# Substitutions in a minibinder for a nuclear transport factor 2 family protein

The target was a nuclear transport factor 2 family protein from Actinomycetota, or possibly one domain of it.

Target sequence: MTPQEIAEKHINAVSAGDPVLMAADYADDAILIRGSDTYFGKTEIYGYFKSVPERLGTAEVEFTNVEIKGNTIVFDWRISNSSANASGQDHLVIANGLIVKQEVFLKESDF

Starting binder sequence: QIPFPETPEARALRARHKRRVIRHLRGPALRMSEDDAVAELRRLSRRYLRRRAALQERYDRENGLLPR

A model of the two together, with the target as the first chain:
Amino acid sequence: MTPQEIAEKHINAVSAGDPVLMAADYADDAILIRGSDTYFGKTEIYGYFKSVPERLGTAEVEFTNVEIKGNTIVFDWRISNSSANASGQDHLVIANGLIVKQEVFLKESDF
Amino acid sequence: QIPFPETPEARALRARHKRRVIRHLRGPALRMSEDDAVAELRRLSRRYLRRRAALQERYDRENGLLPR
Repeated sequence: MTPQEIAEKHINAVSAGDPVLMAADYADDAILIRGSDTYFGKTEIYGYFKSVPERLGTAEVEFTNVEIKGNTIVFDWRISNSSANASGQDHLVIANGLIVKQEVFLKESDF
Repeated sequence: QIPFPETPEARALRARHKRRVIRHLRGPALRMSEDDAVAELRRLSRRYLRRRAALQERYDRENGLLPR
């Protein structure tokens, strides 16, 4: 899959709230870095994704920008709902059609 | 999530791996191409995952969860 195809699939998986689909395009040896939290390998990343629907509750993720720079995908996103109020930017590195590194940059609330 | 009970050995293995990852990100990764920096992270990750799988297999065998 191209980086563009991976980005579209990942957005759809997030919108569906489906952790299996969210993790589907990660390499077995992928690394996800989110602040001081790190997730080593697809199994740990899947575990993180399993927590997402519970953390969102009724909130939804809005992708406000998607940019492809070679083998890097940059997502800008926000959560707009009273139960969750966050925004951020993710940088995904693609190799051999799979996500091999992801760094999540969390932004504080705009309130 | 951590497979099998979070034993001291499993915690130590993961902590050592995290220190290696952080050390790489704070220094060497900043002085190489993005491709090379990612390749090194993947090498560290594969080494960790191999060692983690070996611990999991030993735990499963000792607790009767795998054939001998």

All structures and changes in binding described here were predicted by computation, and none was confirmed by measurement.

## Round 1: Arg14 to His and His17 to Tyr

Changing Arg14 to His and His17 to Tyr in the binder's first helix gave a design that ranked far worse. Both original residues had rested against the target's Phe40, and Arg14 had also formed a salt bridge with target Glu44 and a hydrogen bond to the backbone of target Thr38. The variant could not be placed reliably on the target. Histidine, shorter and mostly neutral, probably could not replace the arginine, though the two effects were not separated.

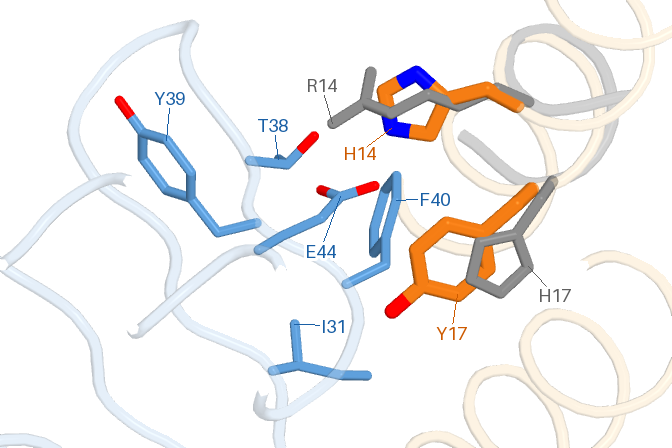
Arg14 to His and His17 to Tyr, laid onto the earlier pose, with old side chains gray, new ones orange and target residues, including Thr38, Phe40 and Glu44, blue. Only one of the repeated predictions is pictured each time, with dashes for its possible hydrogen bonds; the text follows the consensus of the predictions, so the two can differ.

## Round 2: Ser45 to Asn

Ser45 to Asn, in the binder's second helix, was predicted to stabilize the complex. Serine had touched target Asp29 and hydrogen-bonded to its backbone. Asparagine kept that bond, added one to the backbone of target Ala30 and reached target Ile31 and Phe40. Binder Val38 also gained contact with target Lys101. The amide seemed well sized to engage the loop's backbone while meeting the nonpolar strand residues beside it. This variant became the working design.

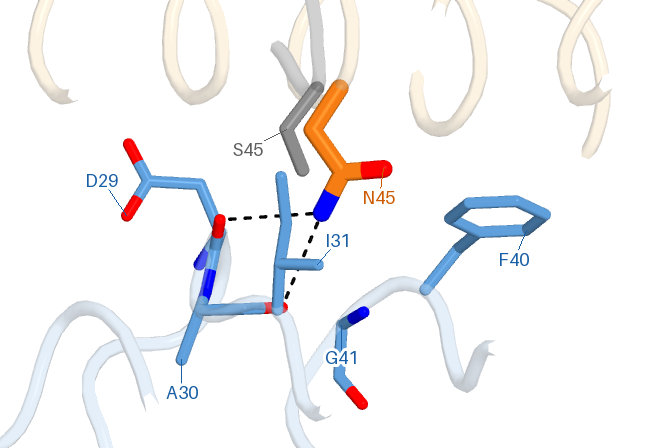
Ser45 to Asn beside target Asp29, Ala30, Ile31 and Phe40.

## Round 3: Arg14 to Glu

With binder Arg14 changed to Glu, the design was predicted to bind far worse. The arginine's contacts with target Thr38, Phe40 and Glu44 were lost, and a negative charge now sat close to Glu44. Attraction had presumably turned into repulsion.

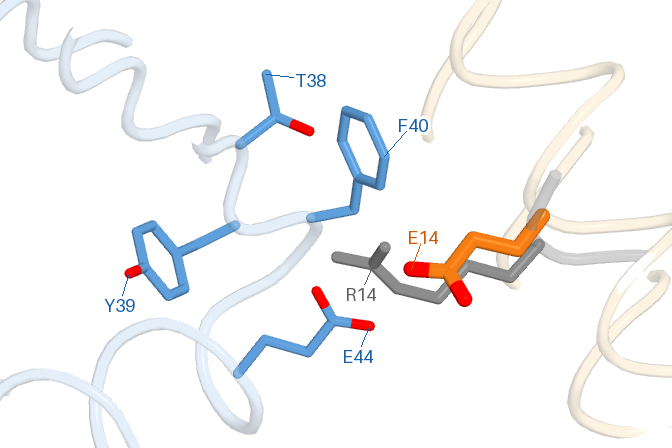
Arg14 to Glu near target Thr38, Phe40 and Glu44.

## Round 4: Asn45 to Met

The binder substitution Asn45 to Met ranked far worse. Methionine lay against target Asp29, Ile31 and Phe40, but the hydrogen bonds to the loop backbone disappeared, as did the contact between binder Val38 and target Lys101. A long nonpolar side chain apparently fitted poorly against this partly polar surface.

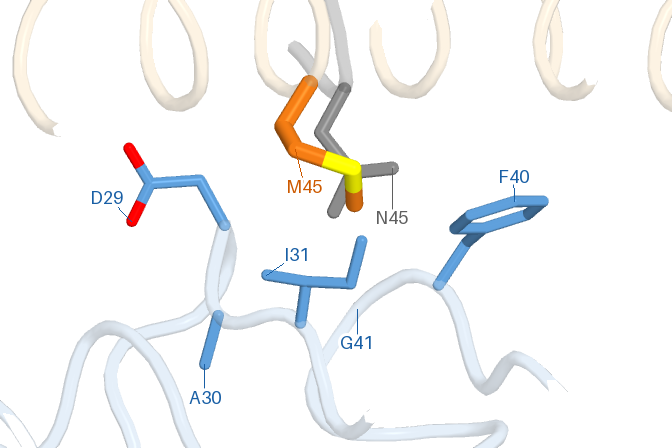
Asn45 to Met among target Asp29, Ala30, Ile31 and Phe40.

## Round 5: Leu41 to Val and Arg46 to Ala

Together, Leu41 to Val and Arg46 to Ala in the binder's second helix were predicted to destabilize the complex greatly. Leu41 had pressed against target Ile31 and Lys101, while Arg46 had formed a salt bridge with target Asp29. No dependable binding pose emerged. Shorter nonpolar reach, the missing charge or both could have been responsible.

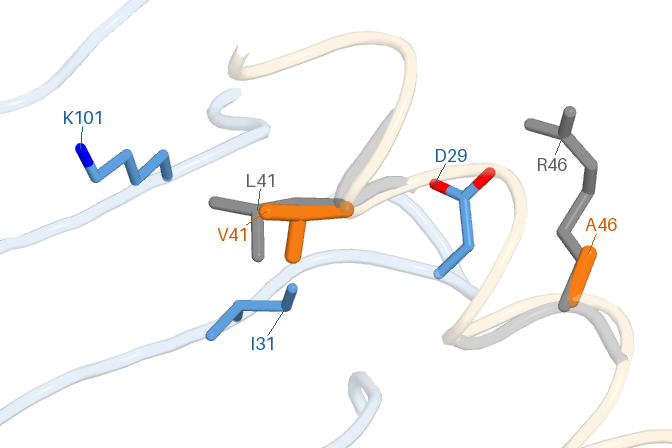
Leu41 to Val and Arg46 to Ala, laid onto the earlier pose near target Asp29, Ile31 and Lys101.

## Round 6: Arg14 to Leu

Replacing binder Arg14 with Leu led to a far worse ranking, and the variant's position on the target was uncertain. Leucine could in principle cover an aromatic ring such as target Phe40, but it offered neither a charge for Glu44 nor a side-chain donor for Thr38. Nonpolar bulk alone seemed insufficient here.

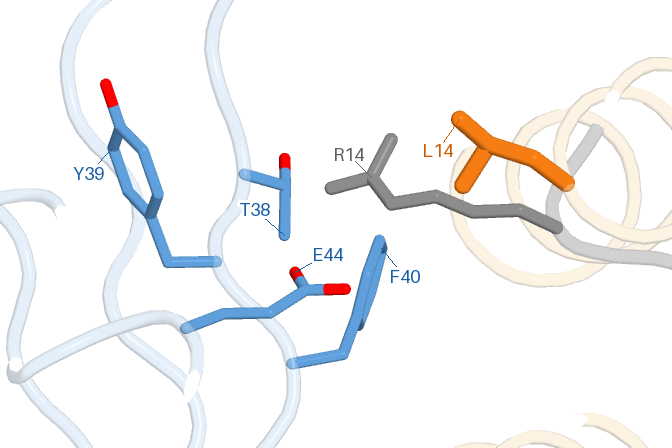
Arg14 to Leu with target Thr38, Phe40 and Glu44.

## Round 7: Arg14 to Ser

Binder Arg14 to Ser was predicted to bind far worse. Serine only grazed target Phe40 and made neither of the arginine's polar interactions. Binder Tyr48 picked up a hydrogen bond to target Glu44, while binder Val38 lost touch with target Lys101. Taken with the glutamate and leucine variants, this suggested that position 14 needed length and positive charge together.

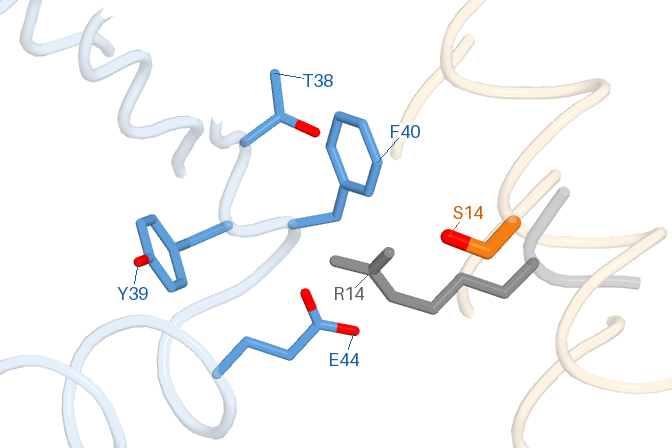
Arg14 to Ser facing target Thr38, Phe40 and Glu44.

## Round 8: Asn45 to Thr

Changing binder Asn45 to Thr left the ranking about the same. Threonine touched target Asp29 and Phe40 without the asparagine's backbone hydrogen bonds, and binder Tyr48 gained a hydrogen bond to target Glu44, which may have compensated. The asparagine's bonds therefore appeared dispensable. What it shared with threonine was a compact polar side chain that, unlike serine, reached Phe40. The working design kept Asn45.

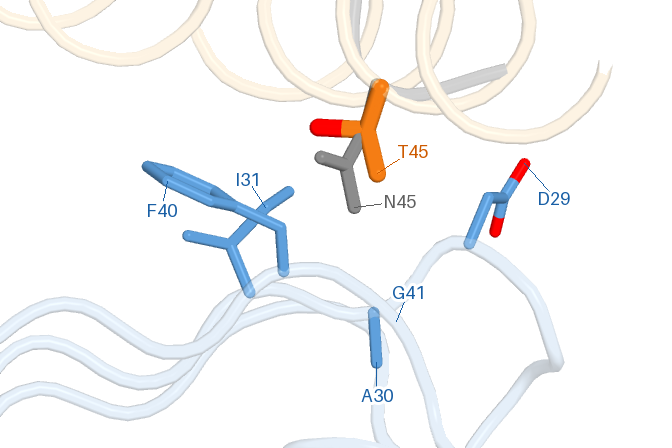
Asn45 to Thr next to target Asp29, Ala30 and Phe40.

## Round 9: Arg42 to Glu and Leu49 to Phe

A variant combining Arg42 to Glu and Leu49 to Phe in the binder's second helix ranked far worse. Arg42 had formed a salt bridge with target Asp29 and leaned on target Val100, and Leu49 had lain against target Asp29 and Gly41. No reliable pose was found. Glutamate may have repelled Asp29, or the phenyl ring may have crowded the surface.

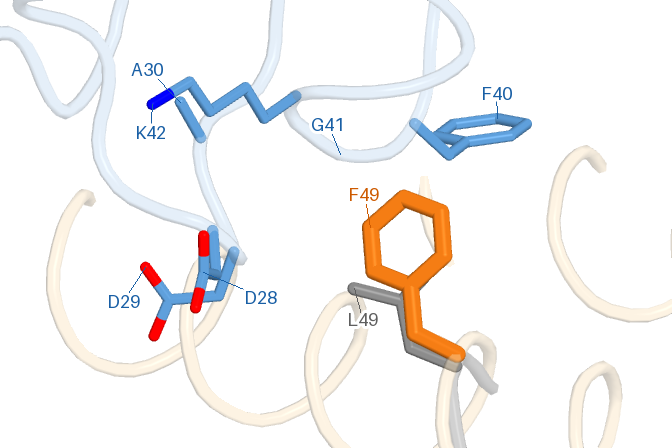
Leu49 to Phe, laid onto the earlier pose near target Asp29, Phe40 and Gly41.

## Round 10: Leu25 to Gln and Arg42 to Tyr

Leu25 to Gln in the binder's first helix, with Arg42 to Tyr in its second, was predicted to destabilize the complex greatly. Gln25 settled against target Ile33, which leucine had only brushed, and binder Val21 reached target Ile31, although binder Val38 lost target Lys101. Tyr42 still contacted target Asp29 and Val100 but could form no salt bridge. That loss was a plausible cause, though the glutamine may also have contributed.

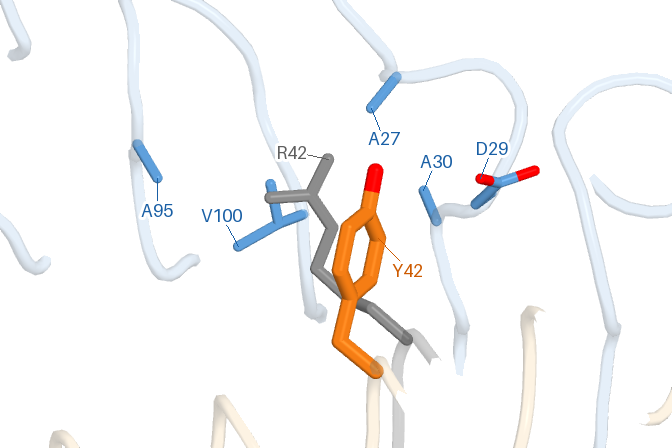
Arg42 to Tyr with target Asp29, Ala95 and Val100.

## Round 11: Lys18 to Trp

The design ranked worse when Lys18, in the binder's first helix, was changed to Trp. Lysine had touched target Phe40 and donated a hydrogen bond to the backbone of target Ser36. Tryptophan lay across target Thr38 and Phe40 but lacked that bond. Its larger surface apparently did not repay the loss of a flexible donor.

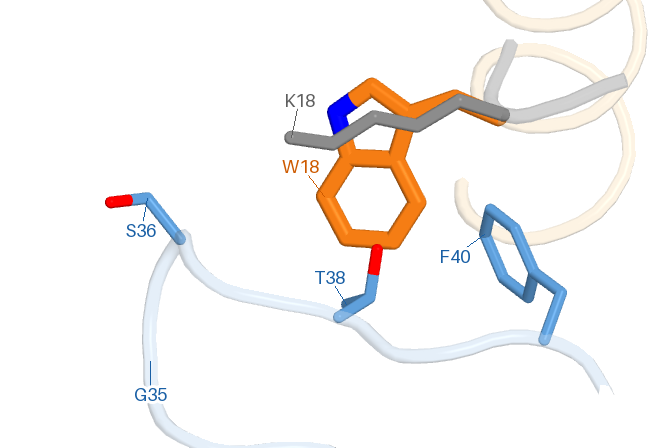
Lys18 to Trp near target Ser36, Thr38 and Phe40.

## Round 12: Gln1 to Glu

Gln1 to Glu, at the binder's N-terminus, made essentially no difference to predicted binding. Neither residue was in steady contact with the target, so the added charge probably had little to act on. The substitution was not retained.

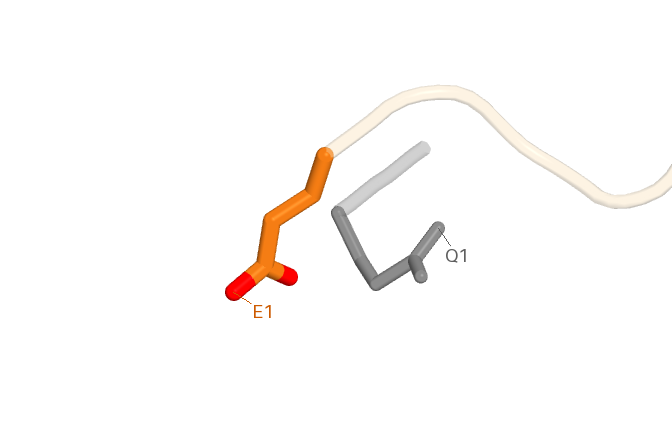
Gln1 to Glu, with no target residue close enough to be drawn.

## Round 13: Leu41 to Arg and Asn45 to Leu

With the binder substitutions Leu41 to Arg and Asn45 to Leu, the design was predicted to bind far worse, and it had no trustworthy pose. Arginine would have brought positive charge toward target Lys101 and nonpolar Ile31, where leucine had fitted. Leu45 removed the polar group facing the backbone of target Asp29 and Ala30. Either mismatch might have sufficed.

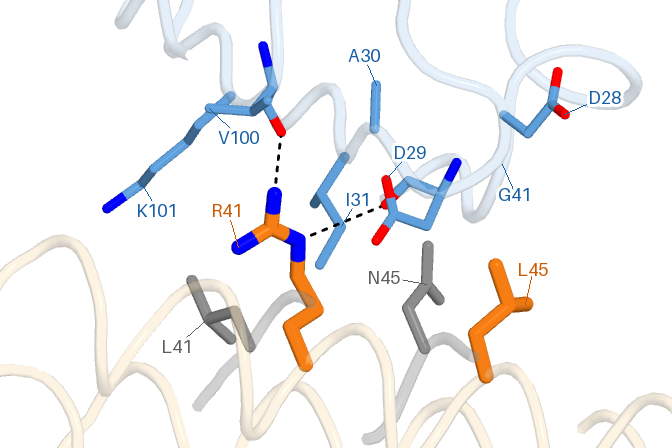
Leu41 to Arg and Asn45 to Leu with target Asp29, Ala30, Ile31 and Lys101.

## Round 14: Arg42 to Gly and Tyr48 to Trp

Arg42 to Gly and Tyr48 to Trp, both in the binder's second helix, together ranked far worse. The modelled arrangement of the two chains was unreliable. Glycine removed the side chain that had engaged target Asp29 and Val100, and it tends to weaken helices. Tryptophan added bulk where tyrosine had met target Phe40. Their separate effects remained unknown.

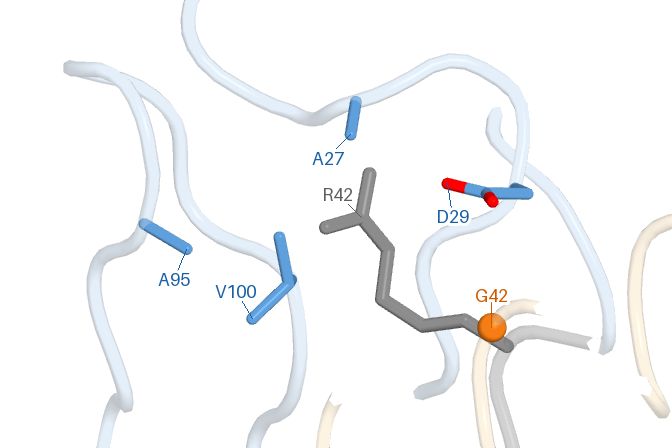
Arg42 to Gly near target Asp29, Ala95 and Val100.

## Round 15: Arg42 to Gln and Leu49 to Asn

Changing binder Arg42 to Gln and Leu49 to Asn was predicted to destabilize the complex severely. Again no pose could be assigned with confidence. Glutamine lacked the charge to pair with target Asp29, and asparagine offered less nonpolar surface to that residue than leucine had. Every variant lacking Arg42 had ranked far worse, which pointed to its importance, but each had also carried another substitution.

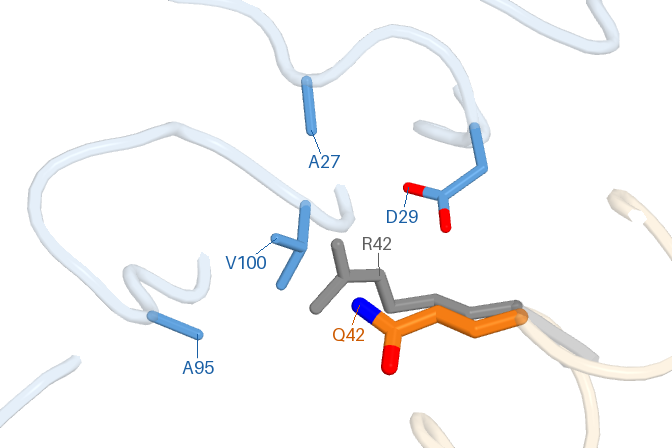
Arg42 to Gln, laid onto the earlier pose near target Asp29 and Val100.

## Round 16: Pro5 to Asp and Glu34 to Gln

Pro5 to Asp in the binder's N-terminal loop, with Glu34 to Gln in its second helix, was predicted to bind better. Position 5 had no steady target contact before or after. Glu34 had scarcely reached target Thr72 and Val93, whereas Gln34 hydrogen-bonded to the threonine and rested on the valine. Binder Leu25 also closed onto target Ile33. A neutral amide is easier to place against nonpolar surface than a carboxylate, so Gln34 was the likelier contributor, although it was not tested alone. Both substitutions entered the working design.

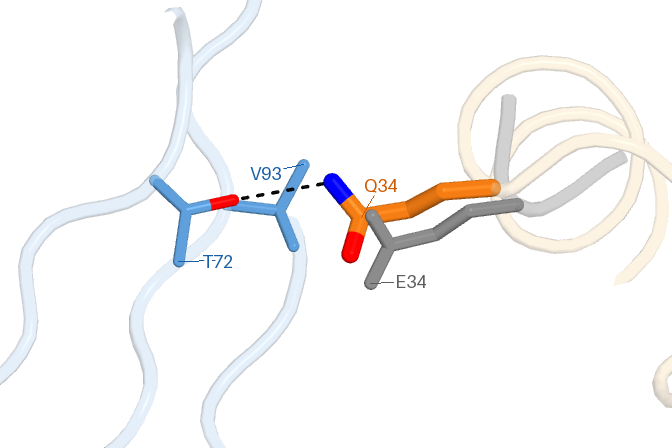
Glu34 to Gln beside target Thr72 and Val93.

## Round 17: Tyr48 to Leu

Binder Tyr48 to Leu ranked about level with the working design. Leucine preserved the contact with target Phe40, suggesting that an aromatic ring was unnecessary here. Elsewhere, binder Arg52 gained a salt bridge with target Glu44, and binder Asn45 traded packing against target Ile31 for packing against Asp29. With no clear net gain, Tyr48 stayed.

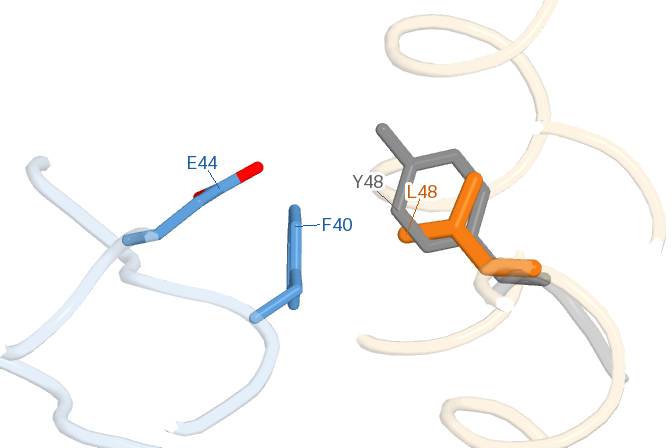
Tyr48 to Leu near target Phe40 and Glu44.

## Round 18: Gln34 to Asp and Val38 to Met

The pair Gln34 to Asp and Val38 to Met, in the binder's second helix, ranked far worse. Asp34 lost the glutamine's hold on target Thr72 and Val93, and binder Leu25 no longer rested on target Ile33, though binder Leu49 regained target Gly41. Met38 met target Val93, Val100 and Lys101, just as valine had. The short, charged aspartate was the more evident suspect, but the methionine's extra bulk could not be excluded.

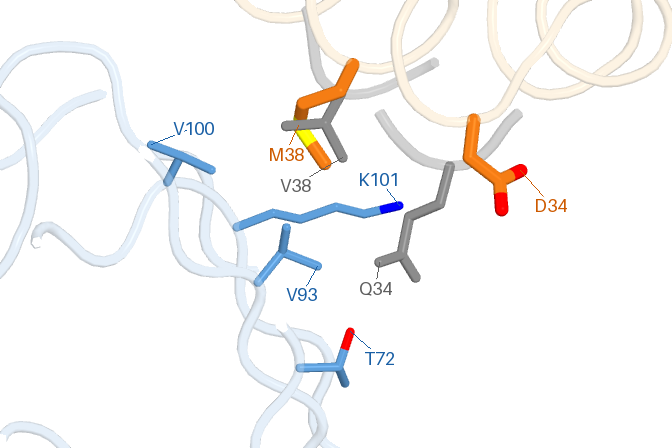
Gln34 to Asp and Val38 to Met with target Thr72, Val93, Val100 and Lys101.

## The final design

The best design overall was the working design from round 16, which carried Pro5 to Asp, Glu34 to Gln and Ser45 to Asn. It ranked far better than the starting binder, and its interface was predicted with confidence.

Final binder sequence: QIPFDETPEARALRARHKRRVIRHLRGPALRMSQDDAVAELRRLNRRYLRRRAALQERYDRENGLLPR

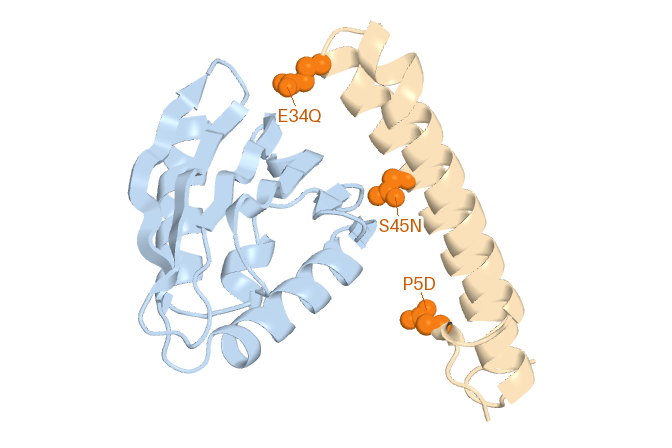
The whole final complex, with the target pale blue, the binder pale orange and side chains that differ from the start as orange spheres.

## What this target wants from a binder

The predictions favored a binder that surrounded the target's Phe40 while pairing positive charges with its Glu44 and Asp29. On the binder's first helix, the clearest preference was for Arg14, which bridged target Thr38, Phe40 and Glu44. Lys18, a flexible donor to the backbone of target Ser36, was preferred over tryptophan. Binder His17 and Val21 added cover for Phe40, and Leu25 met target Ile33.

On the second helix, the predictions favored compact polar Asn or Thr at position 45 and accepted Tyr or Leu at position 48. Paired substitutions gave less certain support for Arg42 and Arg46 facing target Asp29, Leu49 beside it, neutral Gln34 at target Thr72, and nonpolar Val38 and Leu41 along target Val93, Val100, Lys101 and Ile31.

The computed outcomes argued against acidic, short or purely nonpolar residues at binder position 14, long nonpolar ones at position 45 and, more tentatively, any loss of positive charge near target Asp29. Added bulk that cost a polar interaction tended to rank worse, even when it made new contacts.